# Side-chain changes in a nanobody against shikimate kinase

The target is shikimate kinase from an Oscillospiraceae bacterium.

Target sequence: MKNIILIGMPGCGKTTIGKALARRLGREFIDSDTVFEETVYPNISKYFAEKGENEFRREETAILQRLAGKSGCIIATGGGVVERCENKDILRKGGIVVFVNRSPEDIARDVDTSNRPLLAEGRERIFRLFENRIEKYNDFCNIKIENNSTLEELCEKIINEVNSFNG

Starting nanobody, numbered sequentially along the chain: EVQLVESGGGLVQPGGSLRLSCAASGFTVGNNEMSWVRQAPGKGLEWVSYIEPGDGGTNYADSVKGRFTISRDNSKNTLYLQMNSLRAEDTASYYCARMPYEGFNYDVWGQGTLVTVSS

The predicted pose of the binder on its target:
């Protein structure tokens, strides 16, 4: 049974969608960032701030290799897994890669309604990351799904697309 | 603990220059996107500049472009803002701030340093 591997921007809904898919399909849900915090260092933000992106990405790739060896799981990945090109083959060998595409406008709206108003630079960063990553997400994925509907509808779309995919 | 401490503010005449420093502890400046943000008296926060981790790609608000330069010295774990051709509208408290991994709001702020541009 192939894994379902979710990629997409921070704030695109990978964890929420992944948990819902796992419940509907009776499968194990795994978040690669949680695995990082359980096996490498208990605080990703602190690790990244102290060790830097290259060290973080090296450890992230190792985790993805281990998770790709599993079967029948729903795997949510970090937003930057597409920043290392070698991760493409790792993920595609590990399962069906689903790009959950959420507009940067919608992501910005959700952040702006949090405990703090979104500053203009934070909004600019969302759009900058989206612009820099959108073609990488498109390149990595087997299936592209727009997150512009209810969670129930979105899960049904993903299940239907995965069932239609002969990979 | 994680801390940012700004210094170098003061009173300067229009057309003058100042260099602000931001000493960081508890993390590595060069591994993080770092910003300068300012707040004029009675106004909201205004982003001024950021520097990316690694190669140090930079960006500036239109209001300061060509006059201000963001930089860092990784050996001193310190962020800088060189401010030239200062104008009265540059009068503000200047803060350095850190953008977290995969986040969109600053998670660490300094206490600020006041720059007053007055004739």

Nothing here is measured in the laboratory: all structures and effects on binding are computed predictions.

## Gly26→Asn and Asn31→Arg

If we introduce Gly26→Asn and Asn31→Arg, we see far looser predicted binding than with the starting design, which remains the current lead. In CDR1, Gly26 only grazes target Glu50, while Asn31 hydrogen-bonds to that residue's backbone and rests against target Gly52. A long arginine may fit poorly there, but the variant cannot be placed reliably on the target, so the cause is uncertain.

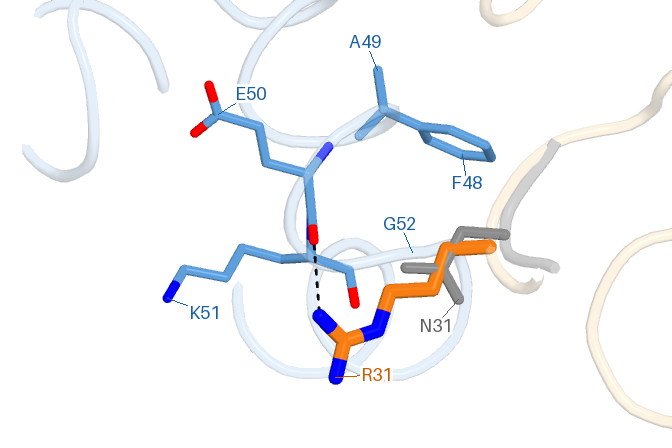
Asn31→Arg, with the old side chain gray, the new one orange and target residues, including Glu50 and Gly52, blue. Here and below, any dashes link polar atoms that lie close in one sampled model; the description keeps to bonds found in a majority of the models.

## Met99→Arg and Glu102→Trp

Given Met99→Arg and Glu102→Trp, the variant is expected to fall short of the current lead. In CDR3, Met99 lies against target Arg125, and Glu102 forms salt bridges with target Arg57 and Arg133. No dependable binding geometry emerges. A positive charge beside Arg125 could be unfavorable, as could the bulk of tryptophan.

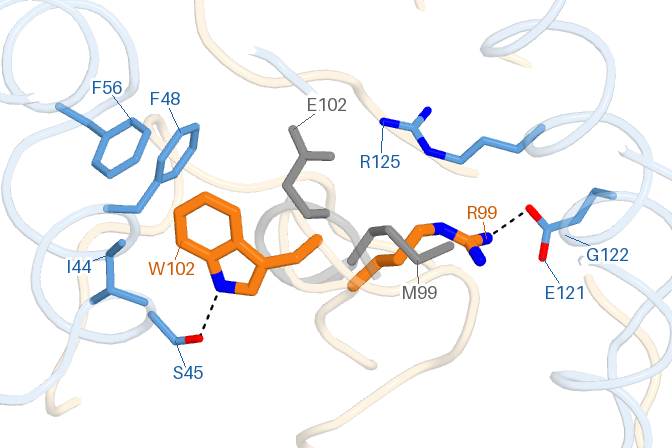
Met99→Arg and Glu102→Trp, with target Phe48, Phe56 and Arg125.

## Arg98→Glu and Tyr101→Asn

With Arg98→Glu and Tyr101→Asn in CDR3, the variant roughly matches the current lead in predicted binding. Position 98 has little target contact either way. Tyr101 sits against target Ile44, Phe48 and Phe56; asparagine keeps only Phe48 of these, but its backbone hydrogen-bonds to target Arg125. Contacts also shift elsewhere, so gains may offset losses. Neither change is kept.

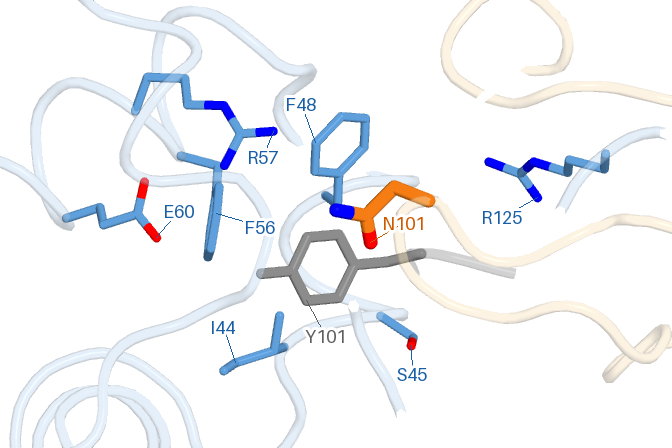
Tyr101→Asn, with target Ile44, Phe48, Phe56 and Arg125.

## Tyr101→Ile and Asn105→Gly

Within the binder, Tyr101→Ile and Asn105→Gly decrease predicted affinity and are dropped. Isoleucine stays hydrophobic but offers the target's Phe48 and Phe56 no aromatic ring. Asn105 only brushes target Val111 and the loop from Arg116 to Leu119, though glycine could make CDR3 floppier. Without a trustworthy model of this complex, both explanations are tentative.

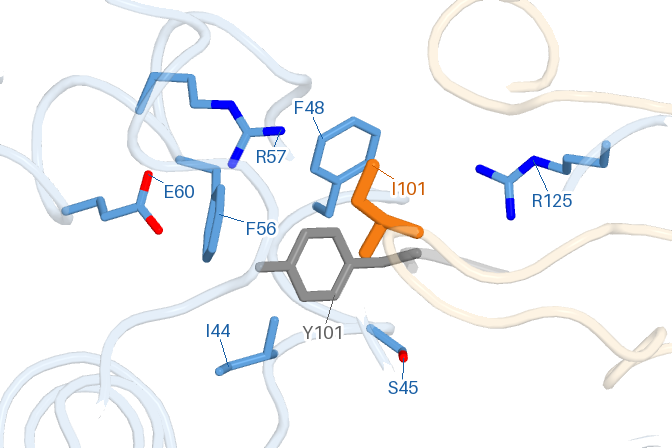
Tyr101→Ile, with target Ile44, Phe48 and Phe56.

## Glu102→Thr and Phe104→Met

Following Glu102→Thr and Phe104→Met, predicted affinity falls far below that of the current lead. Phe104 occupies a largely hydrophobic pocket formed by target Pro10, Val111, Gly122, Arg125, Ile126 and Leu129. Flexible methionine may fill it less well than a flat ring, while threonine removes the charge at 102. The variant finds no convincing placement and is set aside.

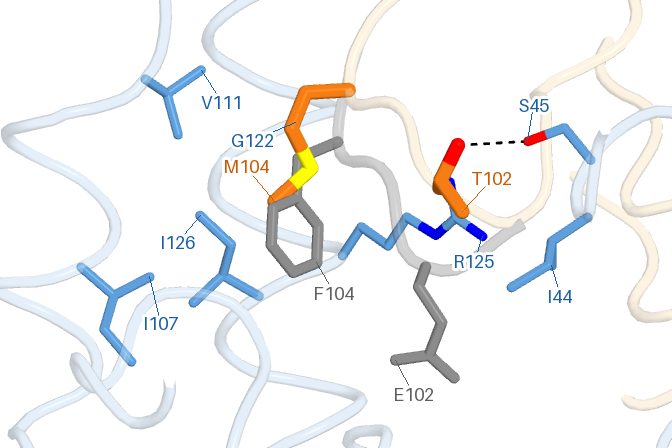
Glu102→Thr and Phe104→Met, with target Val111, Arg125 and Ile126.

## Gly103→Gln and Phe104→Asp

If we introduce Gly103→Gln and Phe104→Asp, modelled binding becomes much looser, and the current lead stands. The backbone of Gly103 hydrogen-bonds to target Arg125, and a side chain may crowd this part of CDR3. Aspartate would put a charge in the greasy pocket around Phe104, which is usually costly. These are inferences, since the variant's position on the target is unresolved.

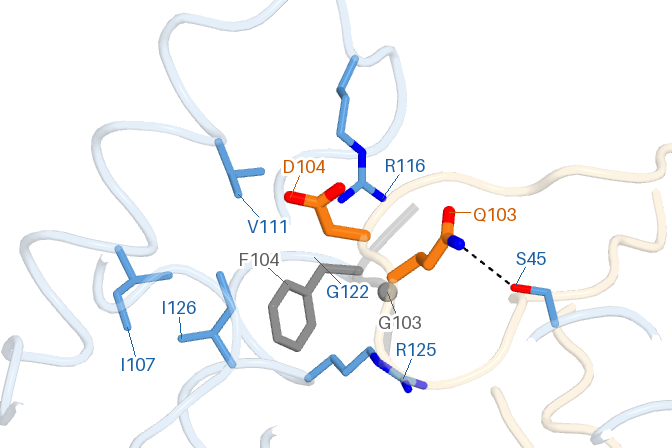
Gly103→Gln and Phe104→Asp, with target Val111, Gly122, Arg125 and Ile126.

## Gly26→Phe and Thr28→Tyr

Given Gly26→Phe and Thr28→Tyr, the variant is expected to bind about as well as the current lead. Position 26 still only skims target Glu50. Tyr28 leans on Glu50 but gives up threonine's hydrogen bonds to the target backbone at Ala49 and Glu50, while binder Asn31 gains one to Ala49. The exchange appears even, and neither change is carried forward.

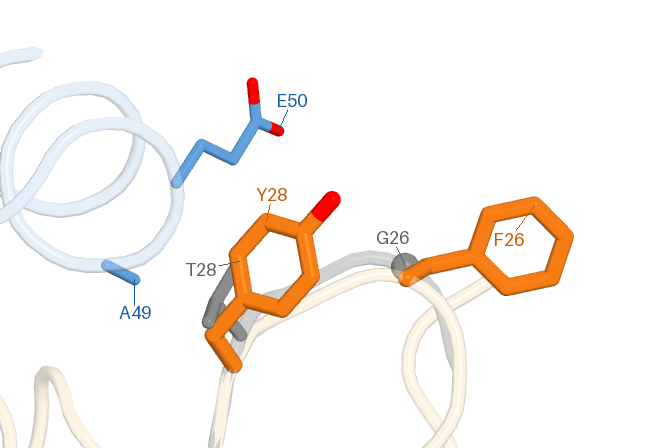
Gly26→Phe and Thr28→Tyr, with target Ala49 and Glu50.

## Glu33→Gln and Asn105→Lys

With Glu33→Gln and Asn105→Lys, the variant is predicted to outperform the current lead. Where Asn105 made only glancing contact, lysine lies along target Val111, Arg116 and Leu118 and hydrogen-bonds to the backbones of Val111 and Arg116. Its length and terminal amine plausibly suit those backbone carbonyls.

In CDR1, position 33 trades salt bridges with target Arg125 and Arg128 for a hydrogen bond to target Glu121. Binder Ser35 and Trp47 also gain bonds to Glu121, and binder Tyr50 to target Glu124. Either change could drive the improvement, and both enter the current lead.

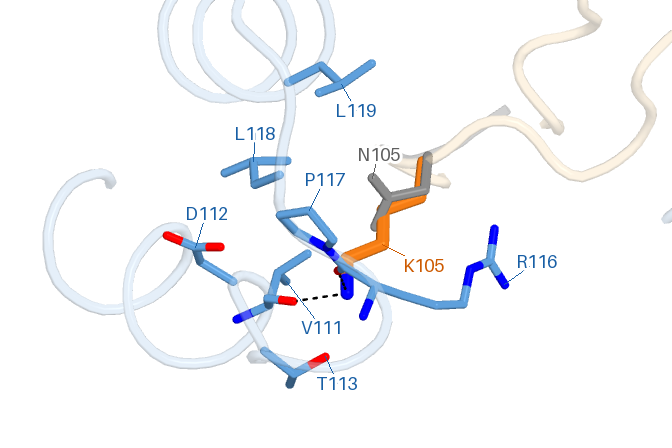
Asn105→Lys, with target Val111, Arg116 and Leu118.

## Tyr50→Ser and Tyr101→Ser

Within the binder, Tyr50→Ser and Tyr101→Ser sharply decrease computed affinity and are discarded. In the current lead, Tyr50 of CDR2 contacts target Glu121, Glu124 and Arg128, while Tyr101 meets target Phe48 and Phe56 and hydrogen-bonds to Arg57. Serine keeps a hydroxyl but is probably too short to do the same work, although no reliable complex is available to show this.

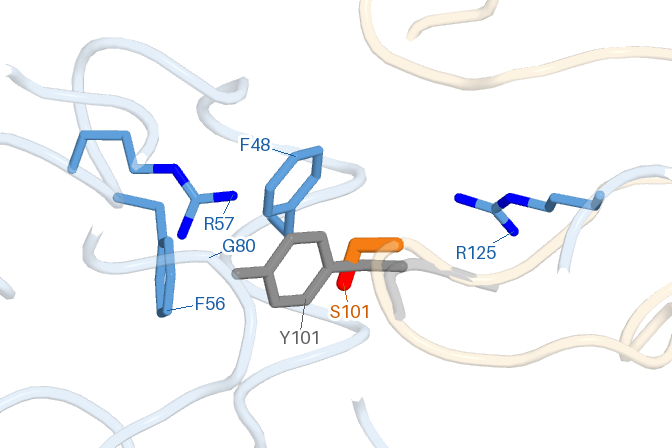
Tyr101→Ser, with target Phe48, Phe56 and Arg57.

## Glu52→Tyr and Tyr101→Glu

Following Glu52→Tyr and Tyr101→Glu, predicted affinity drops steeply, leaving the current lead in place. The first change removes a CDR2 salt bridge to target Arg128. The second would bring a carboxylate up to target Phe48 and Phe56, likely a poor match despite nearby Arg57. How the variant would sit is unclear, and the two effects cannot be separated.

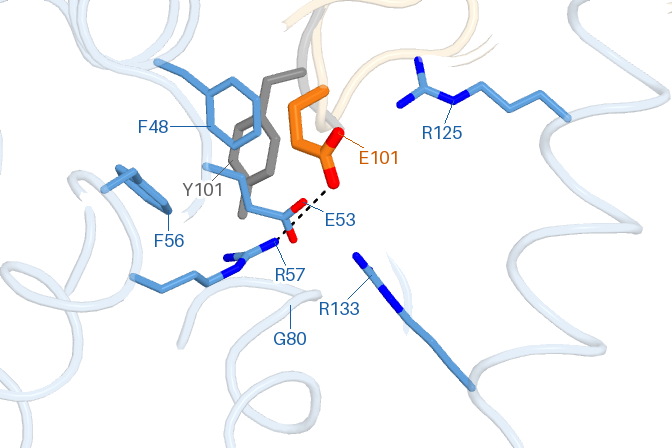
Tyr101→Glu, with target Phe48, Phe56 and Arg57.

## Asn31→Phe and Phe104→Tyr

If we introduce Asn31→Phe and Phe104→Tyr, we see tighter predicted binding. Phe31 gives up a hydrogen bond but spreads across target Glu50, Lys51 and Gly52. Tyr104 keeps a ring in the pocket, touches target Ile107 in place of Val111 and Leu129, and hydrogen-bonds to the backbone of target Pro10. That partner may offset the cost of burying a hydroxyl. Binder Glu52 loses its salt bridge to target Arg128, yet the pair joins the current lead.

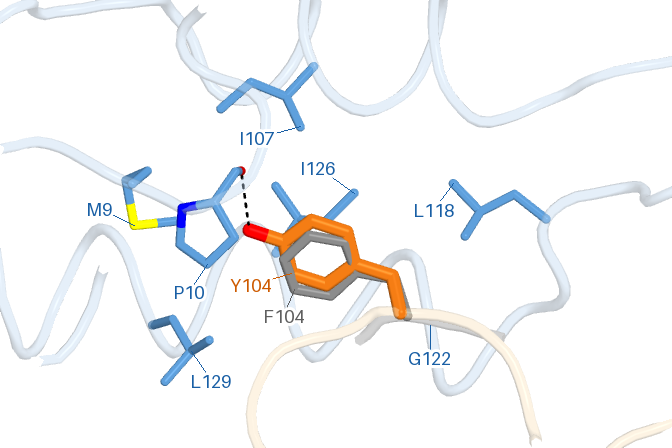
Phe104→Tyr, with target Pro10, Ile107 and Ile126.

## Thr28→Leu and Tyr101→Ile

Given Thr28→Leu and Tyr101→Ile, the variant is expected to bind less well than the current lead. Leu28 loses the main-chain hydrogen bond to target Ala49. Ile101 still touches target Phe48 and picks up Glu53 and Arg125, but lacks the hydrogen bonds that tyrosine now makes to target Arg57 and Arg133. Either loss could matter, and neither change is retained.

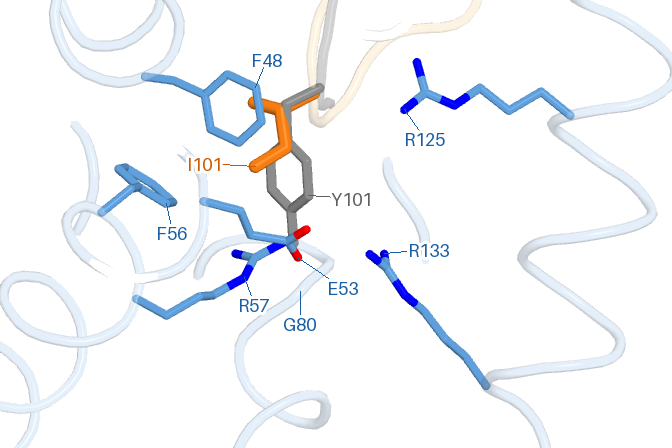
Tyr101→Ile, with target Phe48, Glu53, Arg57 and Arg133.

## Tyr50→His and Gly103→Leu

With Tyr50→His and Gly103→Leu, the variant underperforms the current lead by a wide margin in predicted binding and is dropped. His50 stays against target Glu121 and adds a hydrogen bond, while Leu103 keeps the backbone bond to target Arg125. Elsewhere, polar contacts with target Arg128 appear, but binder Leu45 and Tyr104 lose touch with target Leu119 and Ile107, respectively. These mixed shifts do not explain so large a decline.

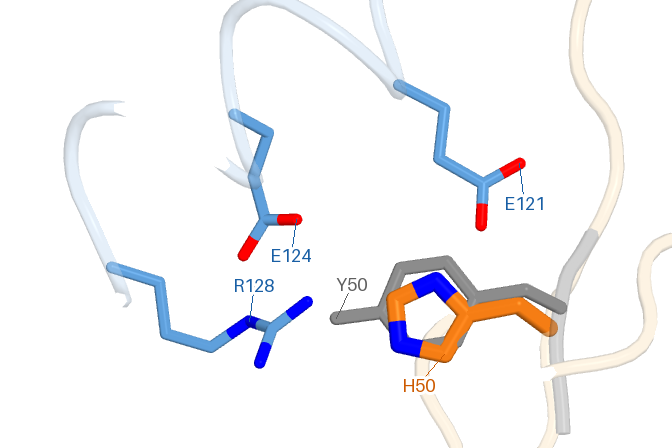
Tyr50→His, with target Glu121, Glu124 and Arg128.

## Thr28→Val and Glu102→Asp

Within the binder, Thr28→Val and Glu102→Asp increase predicted affinity, and both pass into the current lead. Valine, shaped like threonine but nonpolar, preserves the main-chain bond to target Ala49 and rests against target Glu50. The shorter Asp102 loses the salt bridges to target Arg57 and Arg133 and scarcely reaches Pro10, while binder Tyr101 gains contact with target Ser45. Those salt bridges appear dispensable here, but the contacts do not reveal which change helps.

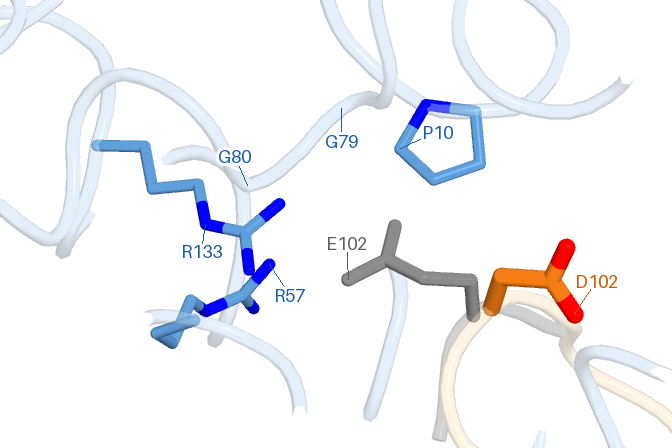
Glu102→Asp, with target Pro10, Arg57 and Arg133.

## Val28→Thr and Tyr104→Phe

Following Val28→Thr and Tyr104→Phe, computed affinity decreases relative to the current lead, so these reversions are not kept. Thr28 hydrogen-bonds to the backbone of target Glu50 instead of packing against that residue. Phe104 loses the bond to target Pro10 and touches target Leu129 in place of Ile107. This fits a useful role for the tyrosine hydroxyl without isolating it.

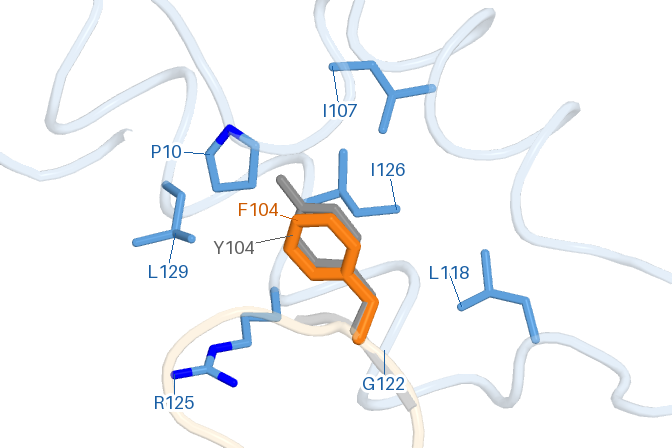
Tyr104→Phe, with target Pro10, Ile107 and Leu129.

## Val28→Ile and Phe31→Asn

If we introduce Val28→Ile and Phe31→Asn, predicted binding loosens, and the current lead holds. Like leucine earlier, Ile28 loses the main-chain bond to target Ala49, suggesting that larger side chains hinder this close approach. Asn31 recovers its bond to the backbone of target Glu50 but packs only against Gly52.

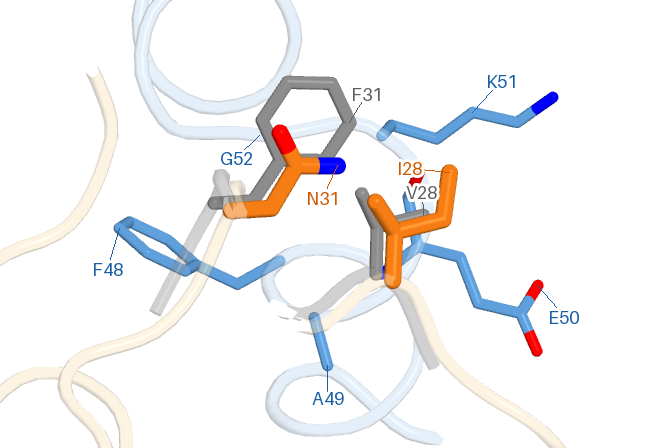
Val28→Ile and Phe31→Asn, with target Ala49, Glu50, Lys51 and Gly52.

## Val28→Thr and Phe31→Asn

Given Val28→Thr and Phe31→Asn, the variant is expected to fall short of the current lead and is set aside. The bond to target Ala49 survives, and both restored residues hydrogen-bond to the backbone of target Glu50, but packing against Glu50 and Lys51 is lost. Covering this surface seems to be worth more than those added hydrogen bonds.

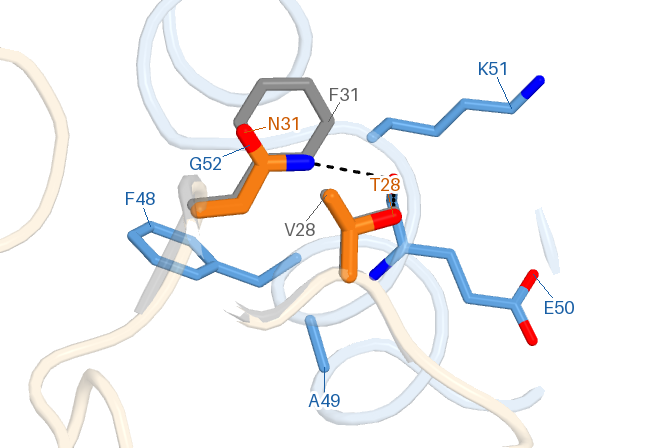
Val28→Thr and Phe31→Asn, with target Ala49, Glu50, Lys51 and Gly52.

## The resulting design and what the target favors

The best design carries Thr28→Val, Asn31→Phe, Glu33→Gln, Glu102→Asp, Phe104→Tyr and Asn105→Lys. It is predicted to bind far better than the starting nanobody, with moderate confidence in the modelled interface.

Final sequence: EVQLVESGGGLVQPGGSLRLSCAASGFVVGFNQMSWVRQAPGKGLEWVSYIEPGDGGTNYADSVKGRFTISRDNSKNTLYLQMNSLRAEDTASYYCARMPYDGYKYDVWGQGTLVTVSS

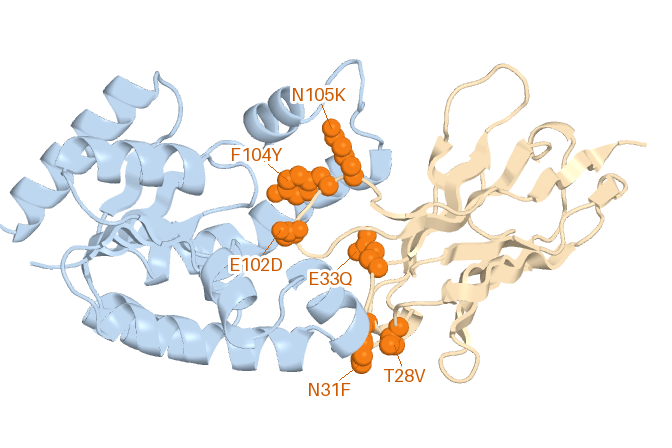
The final complex, with the target pale blue, the binder pale orange and side chains that differ from the start as orange spheres.

Because changes come in pairs, preferences at single positions are inferences. In CDR3, the predictions favor an aromatic ring at 104, particularly a tyrosine that bonds to target Pro10, and a lysine at 105 that reaches the target backbone at Val111 and Arg116. They favor keeping Met99 and Gly103 beside target Arg125, and Tyr101 against target Phe48 and Phe56, although asparagine at 101 is tolerated in one pairing. Aspartate serves at 102 without salt bridges.

In CDR1, they favor a compact valine at 28 and a broad nonpolar ring at 31, together covering target Ala49 through Gly52. Around target Glu121 and Glu124, they favor neutral hydrogen-bonding side chains, supplied by binder Gln33, Ser35, Trp47, Tyr50 and Tyr106.

The predictions weigh against variants with leucine or isoleucine at 28, arginine at 31 or 99, a smaller residue at 50, isoleucine, serine or glutamate at 101, tryptophan or threonine at 102, a bulky side chain at 103, or no ring at 104.